# Designing a minibinder for a bacterial fructose phosphotransferase

The target is a bacterial protein-N(pi)-phosphohistidine--D-fructose phosphotransferase, possibly a single domain of it.

Target sequence: MNIVAVTACPTGIAHTYMAAERLEKAARRLGHTIKVETQGAMGIENELSADDIAHADVVILAAGIAVRNRDRFEGMRIVEVPVQDAIKDPERVVAGLGT

Starting binder: SEEVREELEELKEEAKELRKELKEVAEKYGKNNPGDREFYEILLELLDEYFRKLVDAEDLSDEELEEKLEIFVMEHEEYVEIIRDWVEEQEENQ

In silico complex, binder last:
């Protein structure tokens, strides 16, 4: 499936990046496409385009804070997890999406 | 100022020590779990990128560096936390 994700953390740097990399590798191992936007102290990085969102089957929000521009995902299937879950057990997060 | 430059150099030295500690712990415990190997490899990459940011920051003006240092310190402390938690988890599983 085509996954888009946002990782966001209150302190917003290393945990956000770690979660993003972990989700990306886990999703690819499970045969999915994924793009991860990070929202942290450095601002928004690797921002999801309108095209990315339009082609996505599901949105993962791995955040400890409110995700900026969340309205982009209105009407979509959204799966919300703590950022720590994405860091510690990203395979469970991705496998939990089902089919 | 000289204080800002000194703080930047301290962060660079601490980042090198963190990288060294991470590699030593990974060598000691990281072979026990394949998922843990991916974890530390990603951490190494991120830590190397963080170090490059610190080196590049040498070219900033004192004012720019003063503004960025708070962010660098926060990022540094996050890596310490992540690595420490991982090390503790590895030791508990022994």
């Amino acid at each position: 499936m085509n996954i888009v994700a946002v990782t966001a953390c209150p302190t917003g740097i290393a945990h956000t990046y770690m979660a993003a990399e972990r989700l990306e590798k886990a999703a690819r191992r499970l045969g999915h496409t994924i793009k991860v936007e990070t929202q942290g102290a450095m601002g928004i990085e690797n921002e999801l385009s309108a095209d990315d969102i339009a082609h996505a089957d599901v949105v993962i929000l791995a955040a400890g804070i409110a995700v900026r521009n969340r309205d982009r995902f209105e009407g979509m299937r959204i799966v919300e997890v703590p950022v720590q879950d994405a860091i510690k057990d990203p395979e469970r997060v991705v496998a939990g999406l089902g089919t | 100022s000289e204080e800002v430059r000194e703080e930047l150099e301290e962060l660079k030295e601490e980042a090198k020590e963190l990288r060294k500690e991470l590699k030593e712990v990974a060598e000691k415990y990281g072979k026990n779990n394949p998922g843990d190997r991916e974890f530390y490899e990603i951490l190494l990459e991120l830590l190397d990128e963080y170090f490059r940011k610190l080196v590049d920051a040498e070219d900033l003006s004192d004012e720019e560096l003063e503004e960025k240092l708070e962010i660098f310190v926060m990022e540094h402390e996050e890596y310490v936390e992540i690595i420490r938690d991982w090390v503790e988890e590895q030791e508990e599983n022994q």

All structures here were computed, and every verdict on binding is a prediction from a modeled interface, not a measurement.

## The target's Met18–Arg29 surface and His15 pocket

Trial 1 put glutamine in place of the binder's Glu38 and arginine in place of Ile42, and was inferior by the score. The model could not place the variant reliably. Glu38 had formed salt bridges with target Arg22 and Arg29, while Ile42 lay against target Met18, Glu21, Arg22 and Lys25. Removing an acid and adding a base probably suited this positive surface poorly.

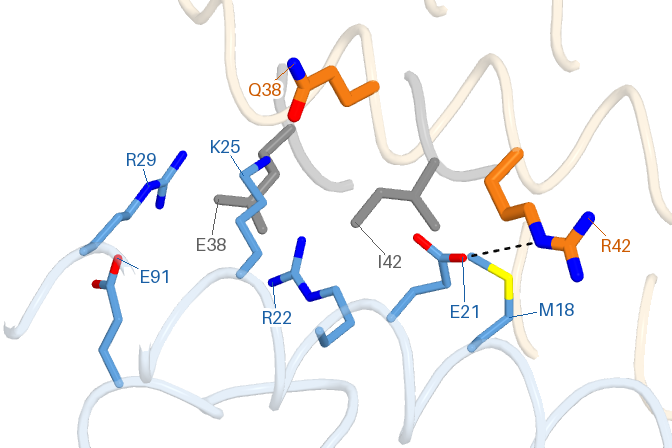
Arginine in place of Ile42 and glutamine in place of Glu38 near target Met18, Arg22, Lys25 and Arg29, with old side chains gray, new ones orange and target residues blue. Throughout, dashed lines are the polar contacts of just the one model drawn; a bond that most other predictions lack is treated as absent in the text.

Trial 2, with tyrosine in place of Phe39 and aspartate in place of Glu89, brought a predicted gain and became the current lead. Tyr39 kept the ring's contacts with target Met18, Arg22 and Ile87. Asp89 formed a salt bridge with target Lys88, where glutamate had held no lasting contact. That pairing may have helped, though binder Met74 also lost touch with target Thr11.

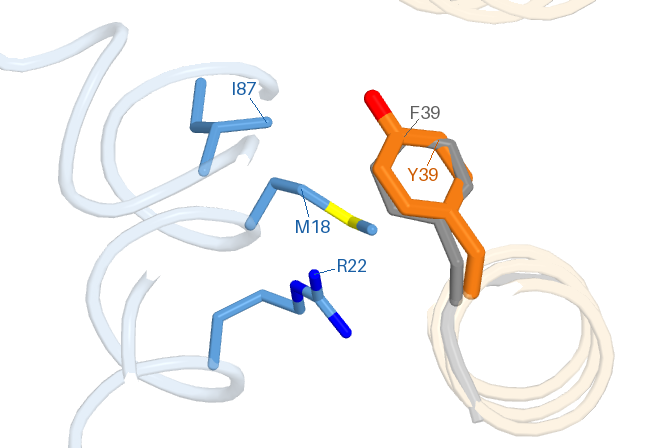
Tyrosine in place of Phe39, beside target Met18, Arg22 and Ile87.

Trial 3 introduced tyrosine in place of Leu46 and aspartate in place of Glu78. It was far less likely to bind, by the model, and its placement was uncertain. Leu46 had rested on target Tyr17 and Met18. Glu78 had hydrogen-bonded to target Thr11, His15 and the backbone from Ile13 to His15. Aspartate may have been too short for that pocket, or tyrosine too bulky for its site.

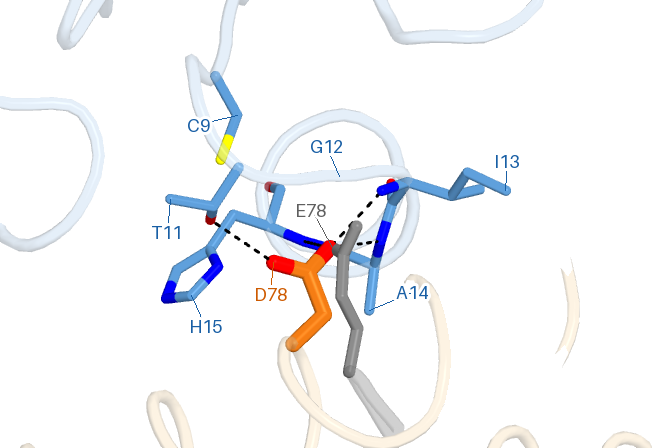
Aspartate in place of Glu78, with target Cys9 and Thr11 through His15.

Trial 4 combined asparagine in place of Gly35, valine in place of Ile42 and threonine in place of Glu75. Superior by the score, it became the current lead. Glycine had only grazed target Arg22, whereas Asn35 hydrogen-bonded to it and to the backbone of target Lys88. Val42 and Thr75 kept their predecessors' contacts, so the new bonds were a plausible, though unisolated, cause.

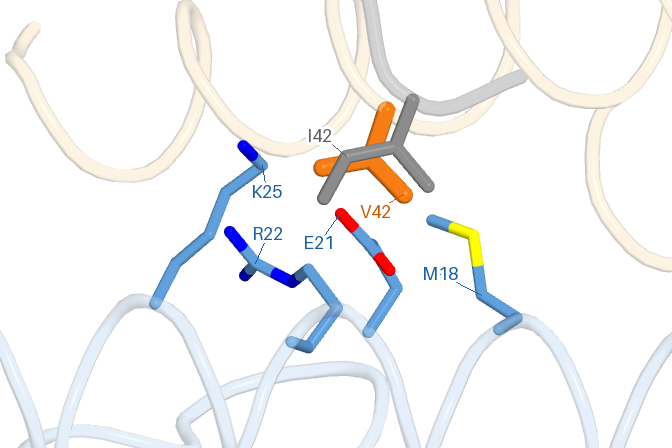
Valine in place of Ile42, among target Met18, Glu21, Arg22 and Lys25.

In trial 5, isoleucine in place of Val42 and phenylalanine in place of Leu46 gave a large predicted loss. Phe46 added target Glu21 to leucine's contacts, while position 42 lost target Met18. Isoleucine had reached Met18 in the starting design, so crowding by the ring one helical turn away was a possible explanation.

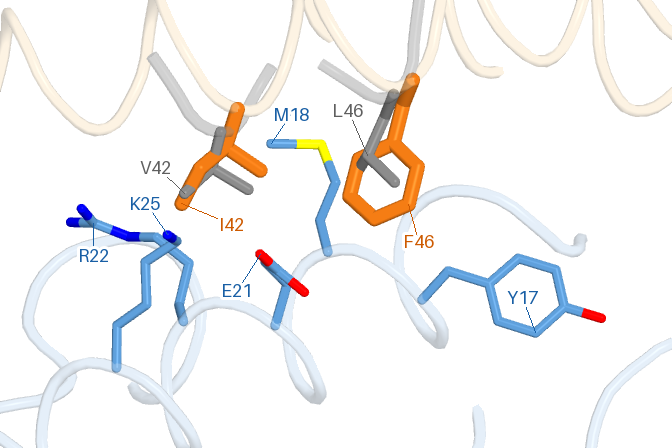
Isoleucine in place of Val42 and phenylalanine in place of Leu46, near target Tyr17, Met18 and Glu21.

## Around target Thr11–His15

Trial 6 placed arginine in place of Glu78 and glutamate in place of Tyr79, and was far inferior by the score. No dependable complex emerged. Backbone NH groups favor hydrogen-bond acceptors, so arginine, a donor, was probably a poor match for the pocket. Glutamate also put a charge where tyrosine had covered the target's nonpolar Ala14.

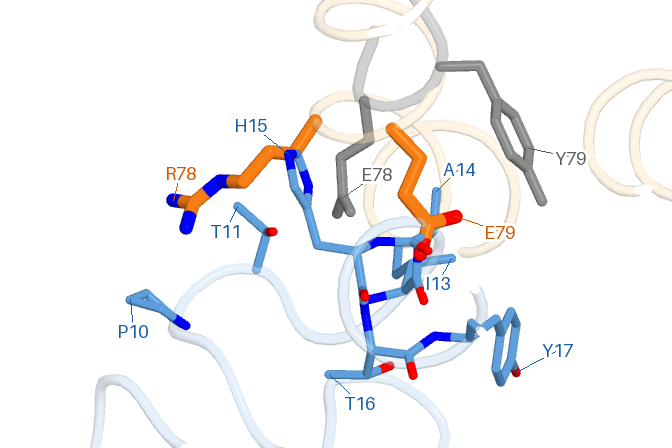
Arginine in place of Glu78 and glutamate in place of Tyr79, overlaid on the earlier pose near target Thr11 through Tyr17.

With tyrosine in place of Glu78 and asparagine in place of Ile82, trial 7 was much less likely to bind, by the model. Its position on the target was again unresolved. A ring probably could not reproduce glutamate's hydrogen bonds, and asparagine offered less nonpolar surface than isoleucine had presented to target Ala14 and His15.

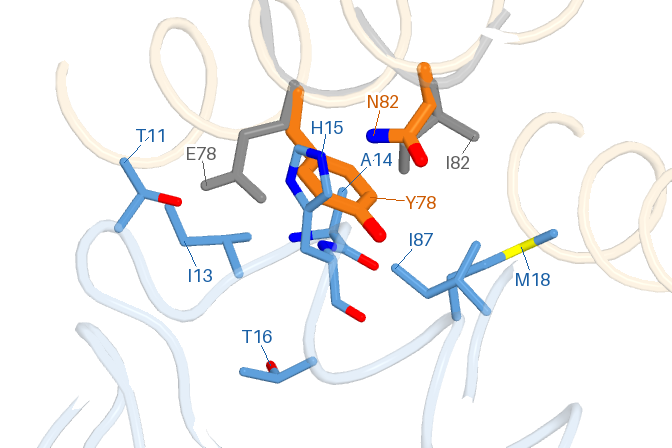
Tyrosine in place of Glu78 and asparagine in place of Ile82, overlaid on the earlier pose near target Ala14, His15 and Ile87.

Trial 8 used phenylalanine in place of Tyr39, asparagine in place of Met74 and phenylalanine in place of Tyr79. The result was a predicted gain, and it became the current lead. Both rings kept their partners. Met74 had been touching target Ile13, while Asn74 hydrogen-bonded to the backbone of target Thr11. Binder Thr75 gained a bond to the target's Ile13 backbone, and Lys53 reached that residue too. Binder Ile71 moved from target Met42 to Ala41, and Glu78 gave up packing against target Thr11 and Ile13. The added backbone bonds may have seated this loop better.

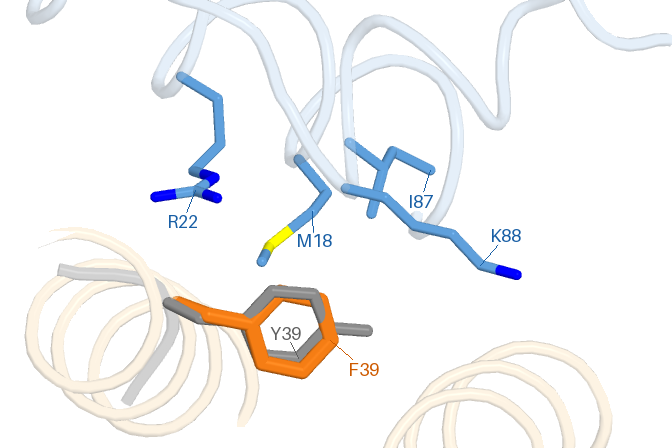
Phenylalanine in place of Tyr39, beside target Met18, Arg22, Ile87 and Lys88.

## Target Tyr17–Arg29 and Lys88

Trial 9 had glutamine in place of Leu46, glutamine in place of Asn74 and proline in place of Asp85. By the score it was far inferior. Gln46 still met target Tyr17 and Met18, but with a polar group. Gln74 lost the bond to the target's Thr11 backbone. Asp85 had only brushed target Lys88, yet proline may have distorted the helix, since binder Asp89 lost its salt bridge.

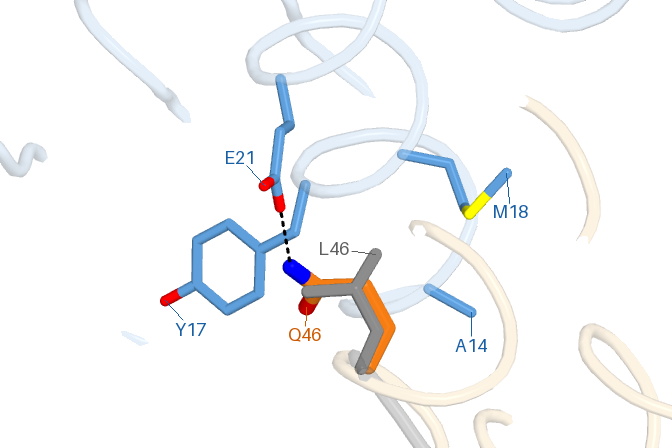
Glutamine in place of Leu46, near target Ala14, Tyr17, Met18 and Glu21.

Aspartate in place of Glu38 and asparagine in place of Glu45, in trial 10, left the score essentially level. Asp38 kept the salt bridges to target Arg22 and Arg29 and added one to Lys25. Asn45 removed a like charge near target Glu21. Neither apparent benefit registered, and the current lead stayed.

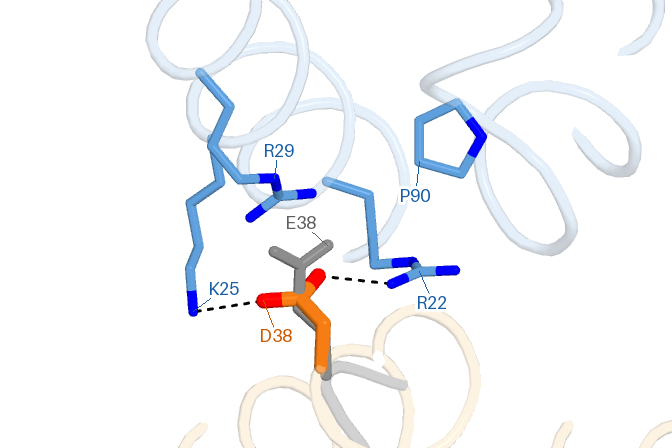
Aspartate in place of Glu38, facing target Arg22, Lys25 and Arg29.

## The His15 pocket and the neighboring helix

Trial 11 paired phenylalanine in place of Ile71 with glutamine in place of Glu78, for a predicted loss. Phe71 extended its contacts from target Ala41 to Gly12, Ile13 and Met42. Gln78 kept much of the hydrogen bonding, trading the target's Ile13 backbone for Thr11 and the His15 backbone. The contacts did not explain the loss.

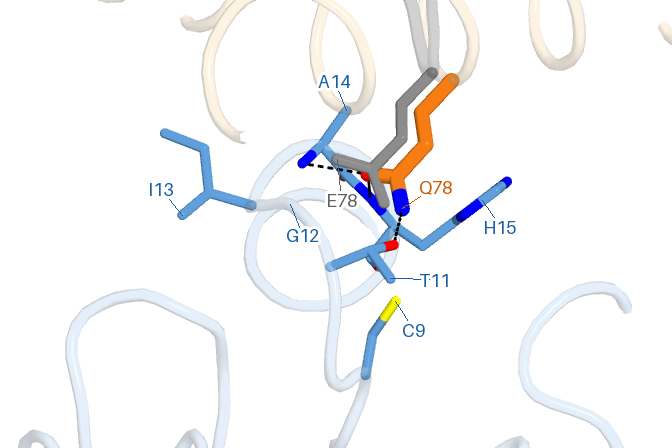
Glutamine in place of Glu78, with target Cys9 and Thr11 through His15.

Trial 12, with methionine in place of both Leu43 and Glu78, was far less likely to bind, by the model. Met43 touched target Met18 just as leucine had. Met78 lay against target Gly12 and His15 but made none of glutamate's hydrogen bonds, suggesting that filling the pocket was not enough.

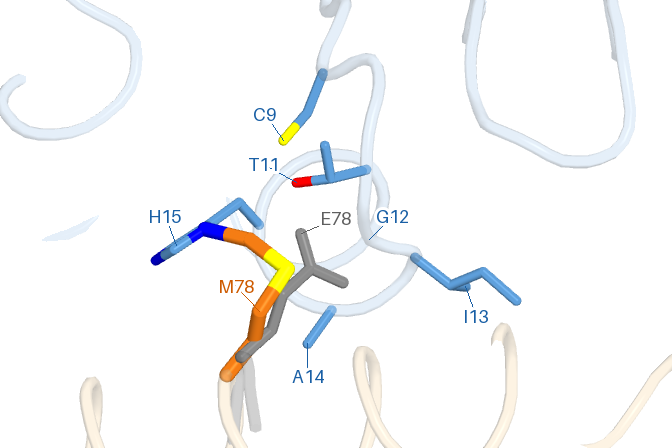
Methionine in place of Glu78, near target Gly12, Ala14 and His15.

Trial 13 carried tryptophan in place of Glu38, alanine in place of Leu46 and leucine in place of Glu78. A large predicted loss followed, with no trustworthy binding geometry. The mutations removed the acid facing target Arg22 and Arg29, shrank the cover over target Tyr17 and Met18, and left the pocket without its acceptor. Any of these could have contributed.

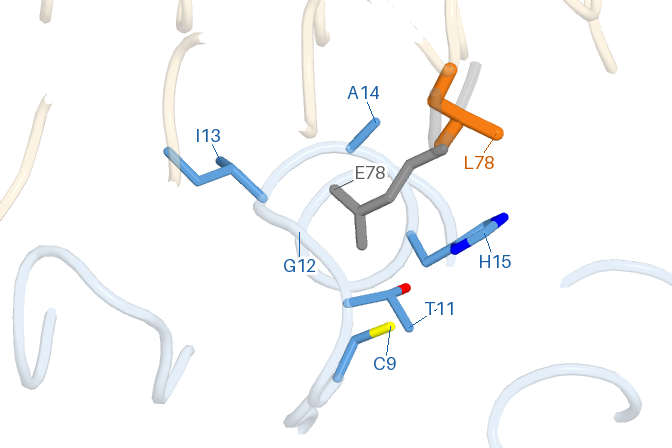
Leucine in place of Glu78, with target Cys9 and Thr11 through His15.

Trial 14 set leucine in place of Phe39 and arginine in place of Glu81. It was superior by the score and became the current lead. Leu39 retained target Arg22 but lost Met18 and Ile87. Glu81 had only skimmed target His15, and Arg81 made no persistent contact. The contacts left this gain unexplained, but a ring at position 39 was evidently dispensable.

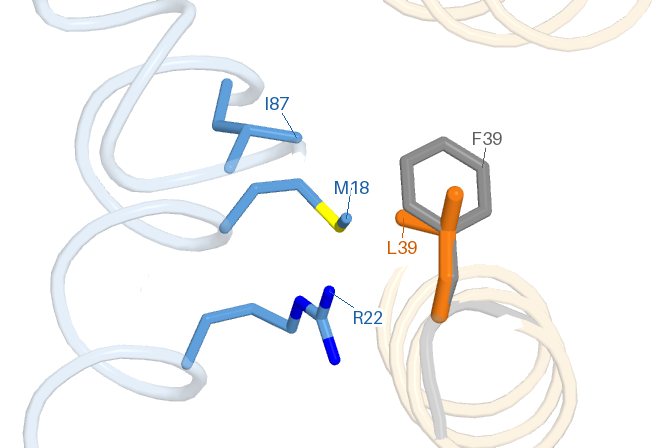
Leucine in place of Phe39, near target Met18, Arg22 and Ile87.

In trial 15, lysine in place of Glu45 and glutamine in place of Glu78 were far inferior by the score. The model found no convincing arrangement. Lysine might have been expected to complement target Glu21, but it also added positive charge toward a largely basic helix, while glutamine removed the charge from the pocket.

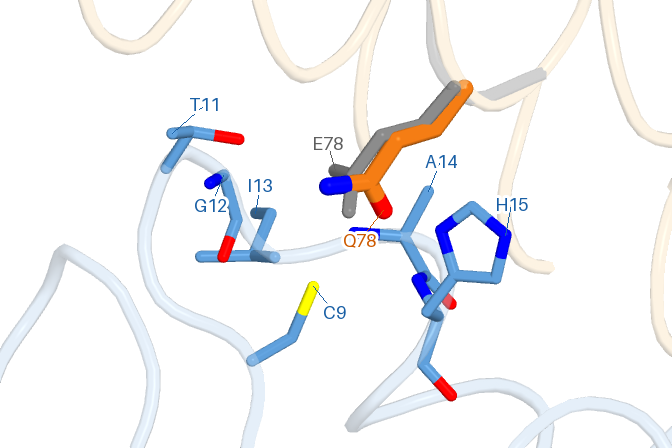
Glutamine in place of Glu78, overlaid on the earlier pose near target Thr11 through His15.

Trial 16 tested glutamine in place of Glu78 with alanine in place of Glu92. It was about as likely to bind, by the model, and was not carried forward. Position 92 had no stable target contact in either form. Gln78 hydrogen-bonded to target Thr11 and the backbone from Ile13 to His15, while target Ala14 exchanged binder Ile82 for Thr75. A neutral amide could apparently serve here, so the other mutations probably contributed to the losses in trials 11 and 15.

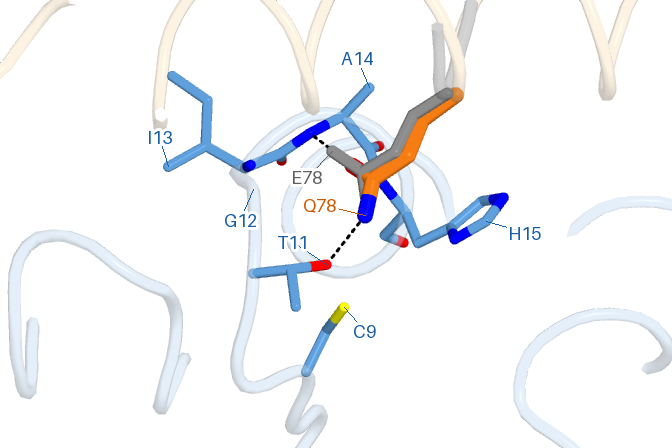
Glutamine in place of Glu78, near target Thr11, Ile13, Ala14 and His15.

## What the predictions favor

The best design came from trial 14. It was far superior to the start by the score, with a confidently modeled interface, and carried the new residues Asn35, Leu39, Val42, Asn74, Thr75, Phe79, Arg81 and Asp89.

Final binder: SEEVREELEELKEEAKELRKELKEVAEKYGKNNPNDRELYEVLLELLDEYFRKLVDAEDLSDEELEEKLEIFVNTHEEFVRIIRDWVEDQEENQ

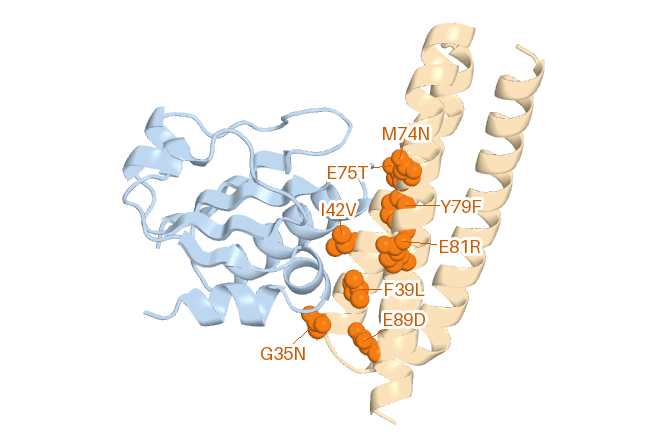
The final complex, with the target pale blue, the binder pale orange and side chains that differ from the start as orange spheres.

Every trial combined mutations, so individual preferences remain inferences. The predictions favored a long hydrogen-bond acceptor at binder position 78, reaching the target's Ile13–His15 backbone. Glutamate was the safest choice, and glutamine was tolerated in one setting. Short polar Asn74 and Thr75 added backbone bonds nearby, while Phe79 and Ile82 covered target Ala14.

Over the target's Tyr17–Lys25 stretch, the model favored modest aliphatic side chains: Leu39, Val42, Leu43 and Leu46. At the basic edges it favored an acid at 38 for target Arg22 and Arg29, Asn35 for target Arg22 and the Lys88 backbone, and Asp89 for the Lys88 side chain.

The changes to avoid, all seen in predicted losses, were shorter, basic, aromatic or nonpolar residues at 78, any tested replacement of Leu46, loss of the acid at 38, positive charge at 42 or 45, and proline at 85. Extra contacts alone did not reliably improve predicted binding.